# Side-chain replacements in a nanobody against a Serendipita indica DUF676 protein

The target, a DUF676 domain-containing protein from Serendipita indica: MSKPEIKDYGFKELFPGKEPVVDVVAIHGLDGHRENTWTDGGILWLRHFLPLSLPRARVLTYGYDADTQHETCVSTQNIHRHAQKLAQSLSMNRKDDPRRPIIFIAHDLGGIILKKVYQMNDNSTRC

The starting binder, a 123-residue nanobody: QVQLQESGGGLVQAGGSLRLSCTTSGLTFGIDYYSWFRQAPGEEREFVGAIDRFNGNTDYADSVKGRFTISRDNAKNTFYLQMNSLKTEDTAVYYCAAARVTLGIGVRLRMYWGQGTQVTVSS

Predicted starting complex, target first:
Amino acid sequence: MSKPEIKDYGFKELFPGKEPVVDVVAIHGLDGHRENTWTDGGILWLRHFLPLSLPRARVLTYGYDADTQHETCVSTQNIHRHAQKLAQSLSMNRKDDPRRPIIFIAHDLGGIILKKVYQMNDNSTRC
Amino acid sequence: QVQLQESGGGLVQAGGSLRLSCTTSGLTFGIDYYSWFRQAPGEEREFVGAIDRFNGNTDYADSVKGRFTISRDNAKNTFYLQMNSLKTEDTAVYYCAAARVTLGIGVRLRMYWGQGTQVTVSS
């Protein structure tokens, strides 16, 4: 087995779904900029509320290293690296049921990373 | 702007029952979920249960399943937590909460919290 604990590095399954027919994959960073709430609103919604509305959805969240706060600007190389990790982790996470439909929910930088996954070959920009 | 106020807390013997109420007011039209949380001294606030405001589906933390029931009365803008078979470990400040989900470029969850009501279960 090439990746012993993918959940510890990227994905967490927040709700397994009742006889699941779809994967809901939320892409957001694990950082401390939840400015207006006492809780991690995205995790709270995904774990405790969304399953009430969508009981047959398997709910996953993807986090990436927020330690990029030391960079003075966002570079295409950093985004490309995160996109590669997401694509690899997603393929591994879904290998038992690869044809199940996916709905992506993306926030801010997560959306940029997801968009990059659909793009290839990008080493065009430096800050 | 949504305001929430808990009531019904107090002292109860182990094995007993207690019903908490949460009255909502203000701009409630966009609220999607009602929920209860609790916080024991020295502990982090923990999820107790939630109800989808529209379809009525509920879910509960494992520690309270089968003993606690959430219900709502939309005509009174009030929702409830019925607590049965209470244990000393249920002692905590209980908070009601309402959640609004906004969909746009991203998903935002806005939580509105009550001020809390003390529940004390004595042995």

The site on the target includes helical residues Trp45, His48, Phe49, Leu52 and Ser53, strand residues Ile105 and His107, and loop residues Leu30, Asp40, Gly41, Ile43 and Asp108. Numbering runs sequentially along each chain and follows no antibody scheme. Below, target residues are marked as such, and all others belong to the binder.

Every structure and effect described here comes from computational prediction, with nothing measured. Each variant is built on and compared with the reference, the best design so far, which is initially the starting nanobody.

1. Is the A50I, N55D, R110Y variant predicted to bind less well than the reference? Yes, much weaker binding is predicted. In the reference, CDR2 residue Ala50 rests against target Phe49 and Asn55 hydrogen-bonds to the backbone of target Leu52, while Arg110 has no steady contact. The variant cannot be placed reliably, so crowding by isoleucine and loss of asparagine's hydrogen-bond donor are only possible causes.

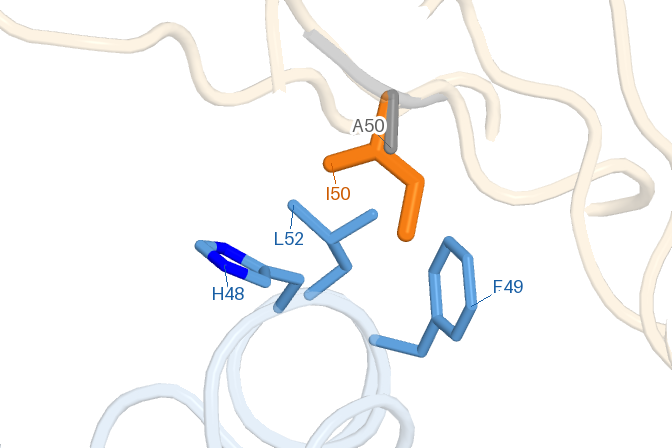
A50I is overlaid on the earlier pose, with the old side chain gray, the new one orange, and target His48, Phe49 and Leu52 blue. Here and below, any dashes link polar atoms that lie close in one sampled model; a bond that most other predictions lack is treated as absent in the text.

2. Do Y33S, A50M and R108P weaken the interaction? Yes, the predicted interaction weakens greatly, and no dependable pose emerges. Tyr33 in CDR1 lies against target Phe49 and Leu52 and hydrogen-bonds to target Ser53, a span that serine probably cannot cover. Methionine may also crowd position 50, and proline may distort CDR3.

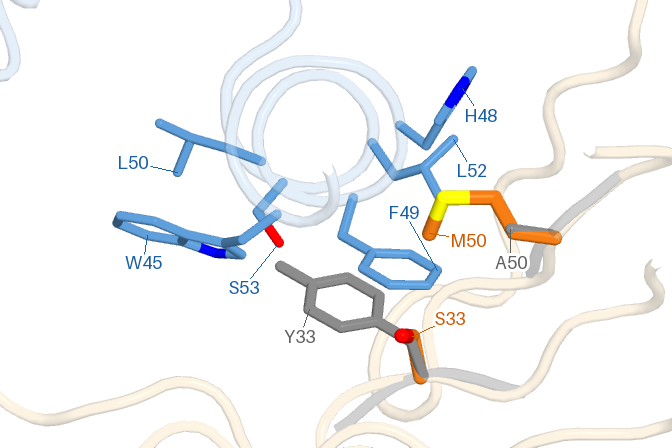
Y33S and A50M are overlaid on the earlier pose near target Trp45, Phe49, Leu52 and Ser53.

3. Should G106R with M111L be prioritized when choosing binders to make? Yes, predicted binding rises, and this becomes the reference. In CDR3, Gly106 only grazes the target, whereas Arg106 forms a salt bridge with target Asp108, lies against target His107 and hydrogen-bonds to the backbone of target Leu30. Position 111 shifts from target Phe49 to target Gly41. Elsewhere, Leu109 engages target Asp40, and Asp59 pairs with target Arg47. Arginine's reach and charge plausibly help, though neither replacement is tested alone.

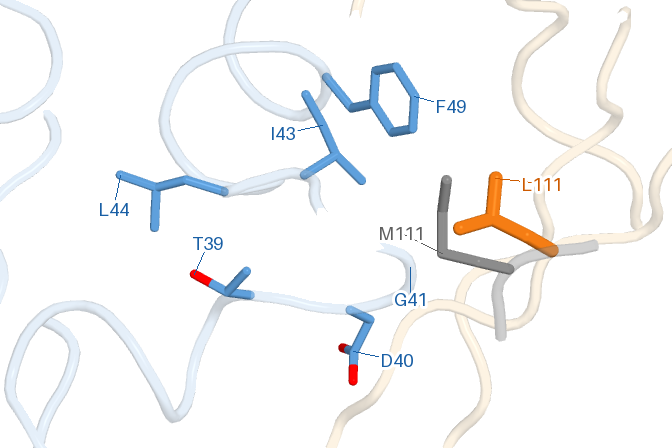
M111L is shown with target Asp40, Gly41, Ile43 and Phe49.

4. Do Y33K and I51V make this a weaker binder in the prediction? No, a stronger one is predicted, and both carry forward. Lys33 keeps tyrosine's contacts with target Phe49, Leu52 and Ser53, except for a hydrogen bond to the target Phe49 backbone. Position 51 hardly reaches target Leu52 either way, and Asp52 loses its packing there. These contacts do not explain the gain.

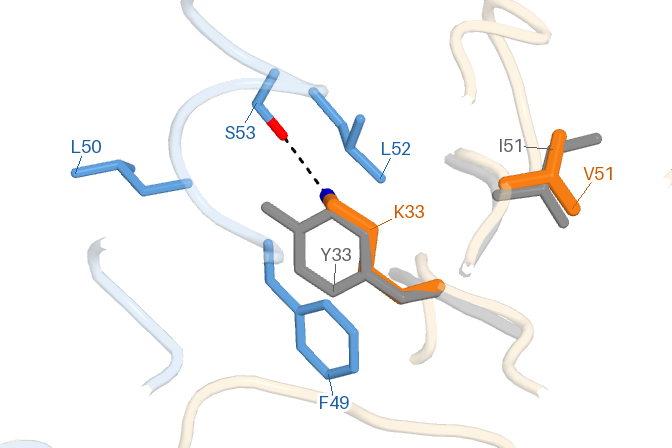
Y33K and I51V are shown with target Phe49, Leu52 and Ser53.

5. At a best estimate, do R106G and V107I strengthen, weaken or preserve binding? They weaken it greatly, by this prediction. Glycine gives up arginine's contacts with target Leu30, His107 and Asp108. Ile107 loses valine's packing against target Trp45 and its backbone hydrogen bond to target His107. Arg108 and Leu109 also lose bonds to target Asp40, suggesting that this whole stretch of CDR3 loosens.

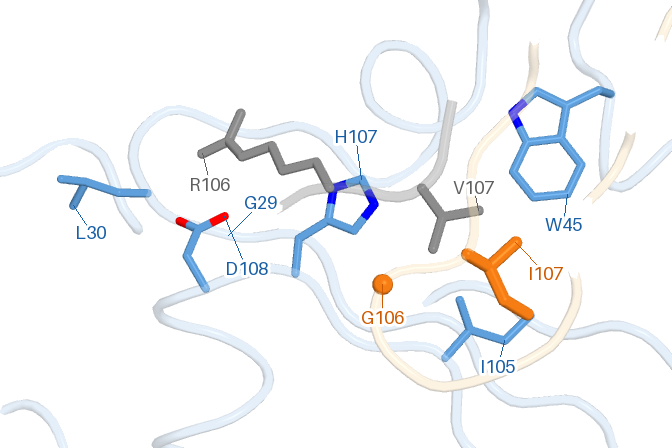
V107I and R106G are shown with target Leu30, Trp45, His107 and Asp108.

6. Is poorer binding expected from the K33W, F54R, L109A variant? No, better binding is expected, and it becomes the reference. Trp33 keeps lysine's contacts, adds target Trp45 and hydrogen-bonds to the backbone of target Phe49. Ala109 gives up packing against target Asp40 and Phe49 but retains its backbone bond to the former and still touches target Trp45. Position 54 has no steady contact either way. Leu111 now meets target Asp40 and Ile43, while Asp59 loses its bonds to target Arg47 and His48. A large ring at 33 and a small residue at 109 may fit this hydrophobic patch well together.

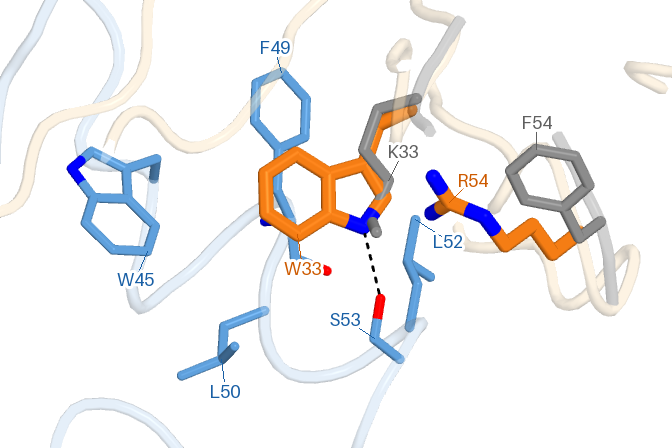
K33W and F54R are shown with target Trp45, Phe49, Leu52 and Ser53.

7. Do R106G, R108N and A109L weaken the interaction? Yes, the modelled interaction is weaker. Gly106 loses the salt bridge to target Asp108, and Asn108 loses the one to target Asp40. Leu109 regains packing against target Asp40 and Phe49 but lacks alanine's backbone hydrogen bond. The added packing apparently cannot make up for the lost polar contacts.

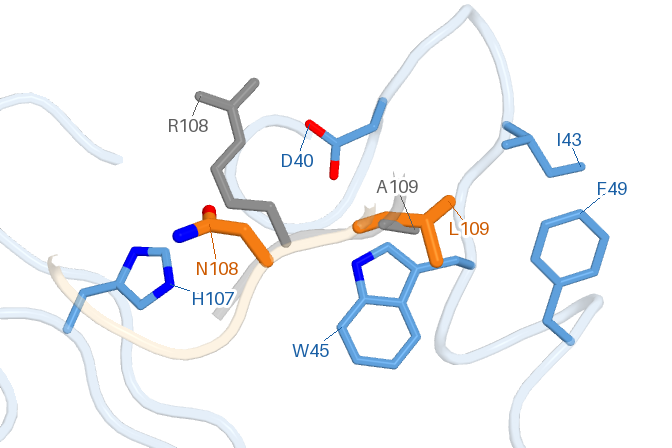
A109L and R108N are shown with target Asp40, Trp45, Phe49 and His107.

8. Does the D52K, D59S, A109F variant deserve priority? No, predicted binding falls sharply. Lys52 keeps the hydrogen bond to target Ser53 but leaves target Leu52, which Ser59 now contacts. Phe109 packs more widely than alanine, yet its backbone bond and the Arg108 salt bridge, both to target Asp40, disappear. The bulky ring may displace CDR3, although the CDR2 charge changes could also matter.

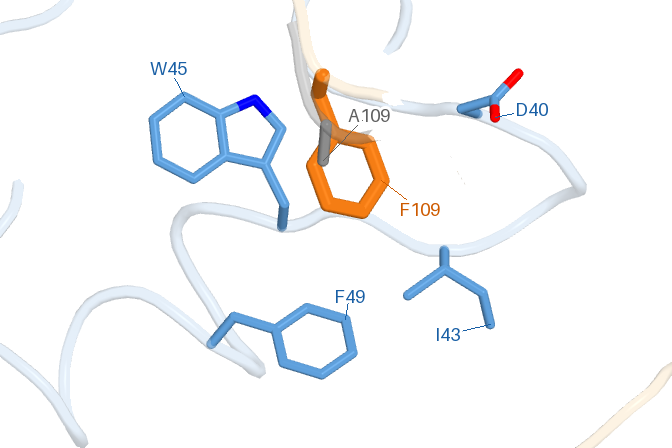
A109F is shown with target Asp40, Ile43, Trp45 and Phe49.

9. Are D59Y and A109L predicted to make this a weaker binder? Yes, far weaker in the prediction, with no trustworthy pose. In the reference, Asp59 merely brushes target Leu52, while Ala109 contacts target Asp40 and Trp45. Earlier references accommodate Leu109, so any harm from it probably depends on its surroundings, perhaps Trp33. Tyr59 could equally be responsible.

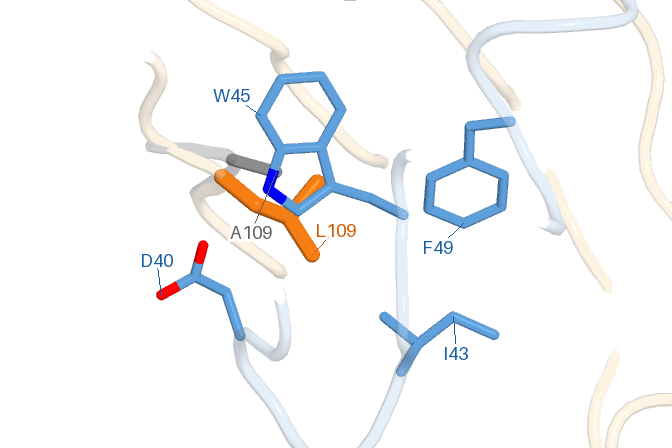
A109L is overlaid on the earlier pose near target Asp40, Trp45 and Phe49.

10. What is the best estimate for W33Y with R108N: is predicted binding stronger, weaker or preserved? Much weaker, as computed. Tyrosine keeps tryptophan's hydrogen bonds but misses target Trp45, and Asn108 cannot form a salt bridge with target Asp40. The unchanged Arg106 also loses its contacts, so the disturbance seems to spread along CDR3, even though Leu103 now reaches target Trp45.

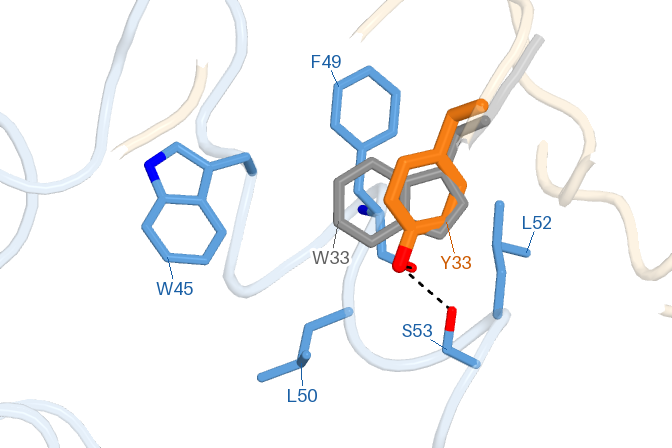
W33Y is shown with target Trp45, Phe49, Leu52 and Ser53.

11. Is the W33F, R106T, L111T variant expected to bind less well? Yes, far weaker binding is expected. Phe33 has no side-chain donor and loses tryptophan's hydrogen bonds, along with contact to target Trp45. Thr106 retains only target His107. Thr111 gains hydrogen bonds to target Asp40, but Arg108 loses its salt bridge there, so the new bonds come alongside substantial losses.

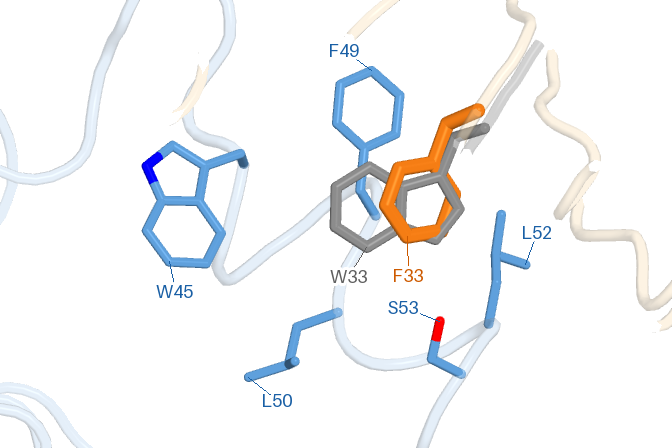
W33F is shown with target Trp45, Phe49, Leu52 and Ser53.

12. Do S35E, N55Y and L111I weaken the interaction? Yes, severely, according to the prediction. In the reference, Ser35 touches target Phe49, Asn55 bonds to the backbone of target Leu52, and Leu111 meets target Asp40 and Ile43. Burying glutamate beside an aromatic ring could be costly, but there is no reliable pose to support that explanation.

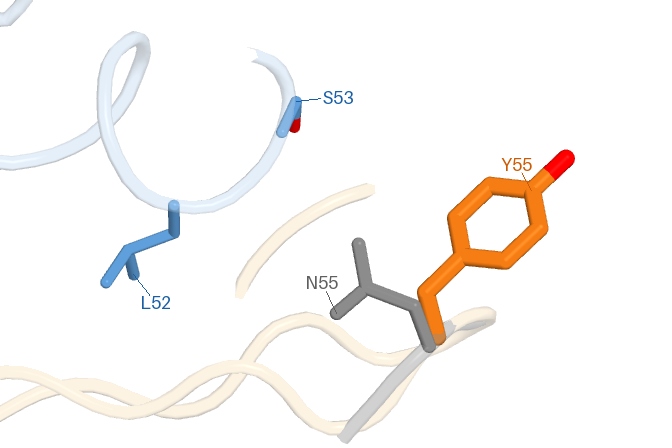
N55Y is overlaid on the earlier pose near target Leu52 and Ser53.

13. Should the W33N, N57M, R108V variant be a priority to make? No, computed binding drops steeply, and its placement is uncertain. The replacements remove the ring that covers target Trp45, Phe49 and Leu52, the amide that bonds to the backbone of target Leu52, and the charge that pairs with target Asp40. Any of these losses could contribute.

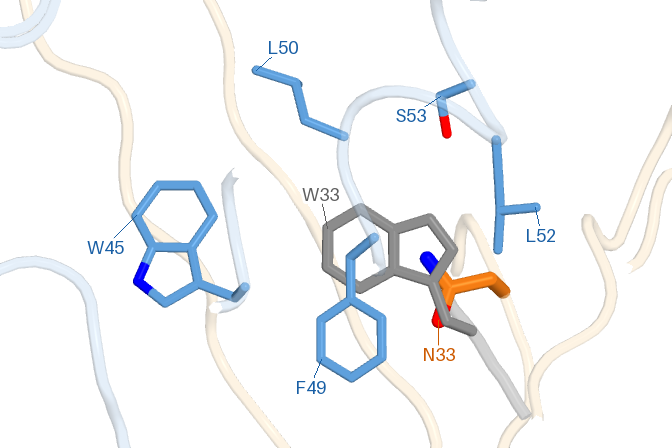
W33N is overlaid on the earlier pose near target Trp45, Phe49, Leu52 and Ser53.

14. Do A50Y and L111N make the modelled nanobody a weaker binder? Yes, a much weaker one is predicted, without a settled pose. Tyrosine may be too large for the space where Ala50 meets target Phe49, and polar asparagine may be a poor substitute for leucine against target Ile43.

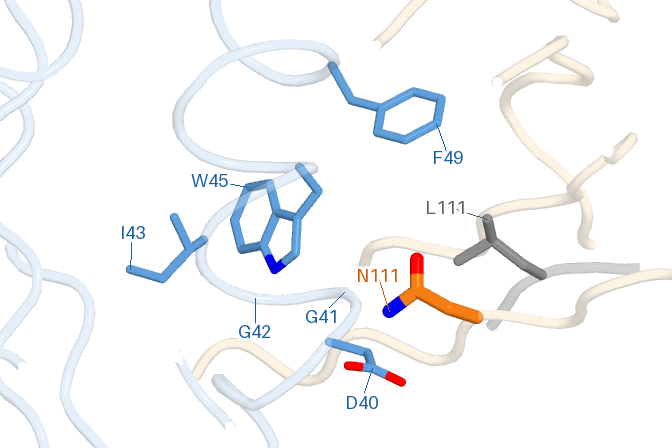
L111N is shown with target Asp40, Gly41, Ile43 and Phe49.

15. Are R106Y and R108V estimated to strengthen, weaken or preserve binding? They are predicted to weaken it greatly. Tyr106 still contacts target His107 and Asp108, but trades the salt bridge for a hydrogen bond and loses target Leu30. Val108 lets go of target Asp40, as does the Ala109 backbone. Neutral side chains appear to serve these acidic partners less well than arginines.

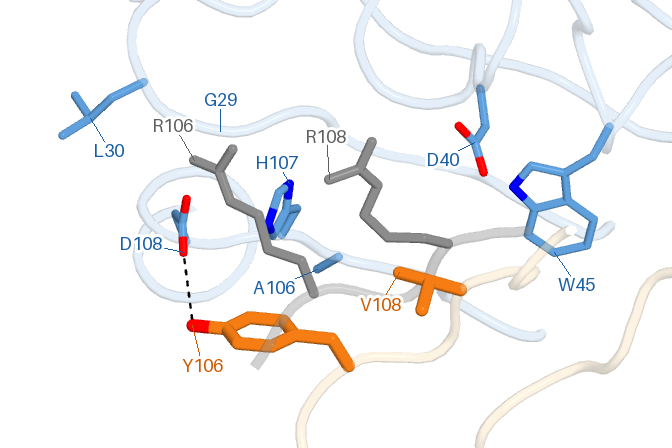
R106Y and R108V are shown with target Leu30, Asp40, His107 and Asp108.

16. Is weaker binding expected with A99K and L111P? Yes, much weaker binding is predicted, and the complex cannot be modelled with confidence. Lysine brings length and charge to the spot where Ala99 touches target Phe49. Proline removes the leucine that meets target Asp40 and Ile43, and it may also bend CDR3.

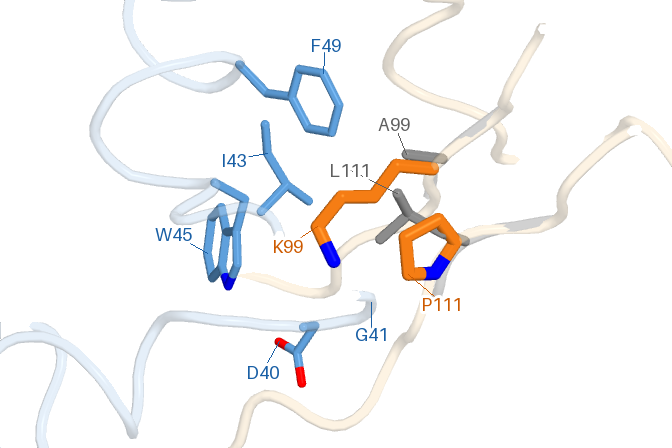
L111P and A99K are overlaid on the earlier pose near target Asp40, Ile43 and Phe49.

17. Do T58L and L111N weaken the interaction? Yes, the predicted loss is large, with no reliable placement. Thr58 scarcely touches target Leu52, so losing leucine against target Ile43 is the more obvious explanation, consistent with variant 14. However, L111N is not tested alone, and Leu58 could alter CDR2.

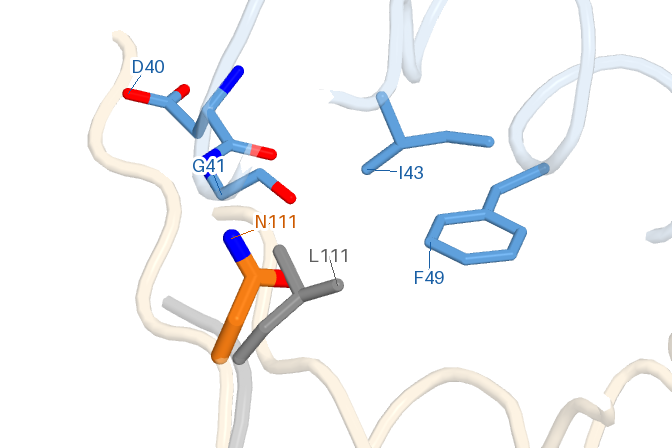
L111N is overlaid on the earlier pose near target Asp40, Gly41 and Ile43.

18. Is N57Y with R106M worth prioritizing? No, expected binding falls sharply, and the pose is unresolved. Methionine is long but cannot reproduce arginine's salt bridge to target Asp108. Tyrosine may not fit where Asn57 bonds to the backbone of target Leu52.

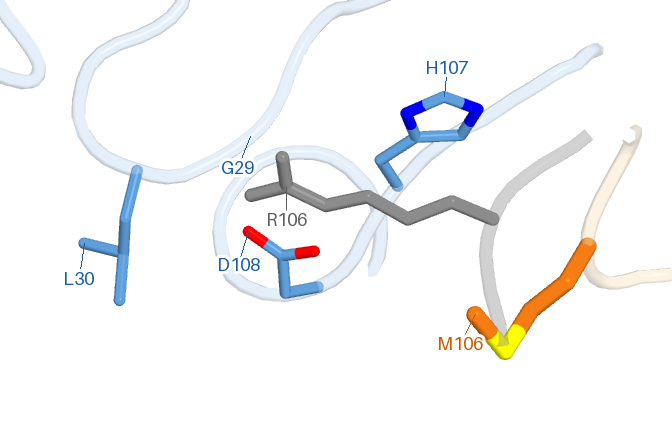
R106M is overlaid on the earlier pose near target Leu30, His107 and Asp108.

The best design is variant 6, which carries Y33W, I51V, F54R, G106R, L109A and M111L relative to the start. It is predicted to bind far better than the starting nanobody, and its interface is modelled with confidence.

Its sequence: QVQLQESGGGLVQAGGSLRLSCTTSGLTFGIDWYSWFRQAPGEEREFVGAVDRRNGNTDYADSVKGRFTISRDNAKNTFYLQMNSLKTEDTAVYYCAAARVTLGIRVRARLYWGQGTQVTVSS

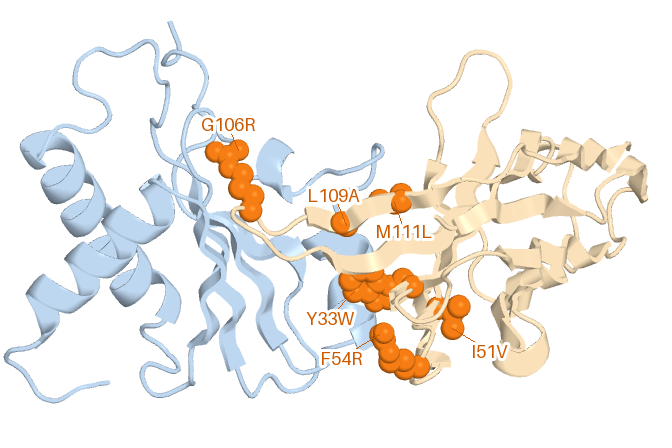
The whole final complex is shown with the target pale blue, the binder pale orange, and side chains that differ from the start as orange spheres.

The predictions favor a binder that covers the hydrophobic patch of target Trp45, Phe49 and Leu52 and supplies positive charges to target Asp40 and Asp108. Because the replacements come in groups, the preference at each position is an inference. Over the patch, tryptophan at 33 offers both a broad ring and hydrogen bonding. Small residues at 35, 50 and 99 leave room for target Phe49, while Asp52, Asn55 and Asn57 provide hydrogen bonds to target Ser53 and the target Leu52 backbone.

In CDR3, the favored arrangement is Arg106 against target Asp108, Val107 against target Trp45 and Ile105, Arg108 and the Ala109 backbone against target Asp40, and Leu111 against target Ile43. The predictions argue against removing either arginine, adding bulk or charge at 35, 50 or 99, enlarging 109 alongside Trp33, putting bulky residues in place of the two asparagines, or making 111 polar.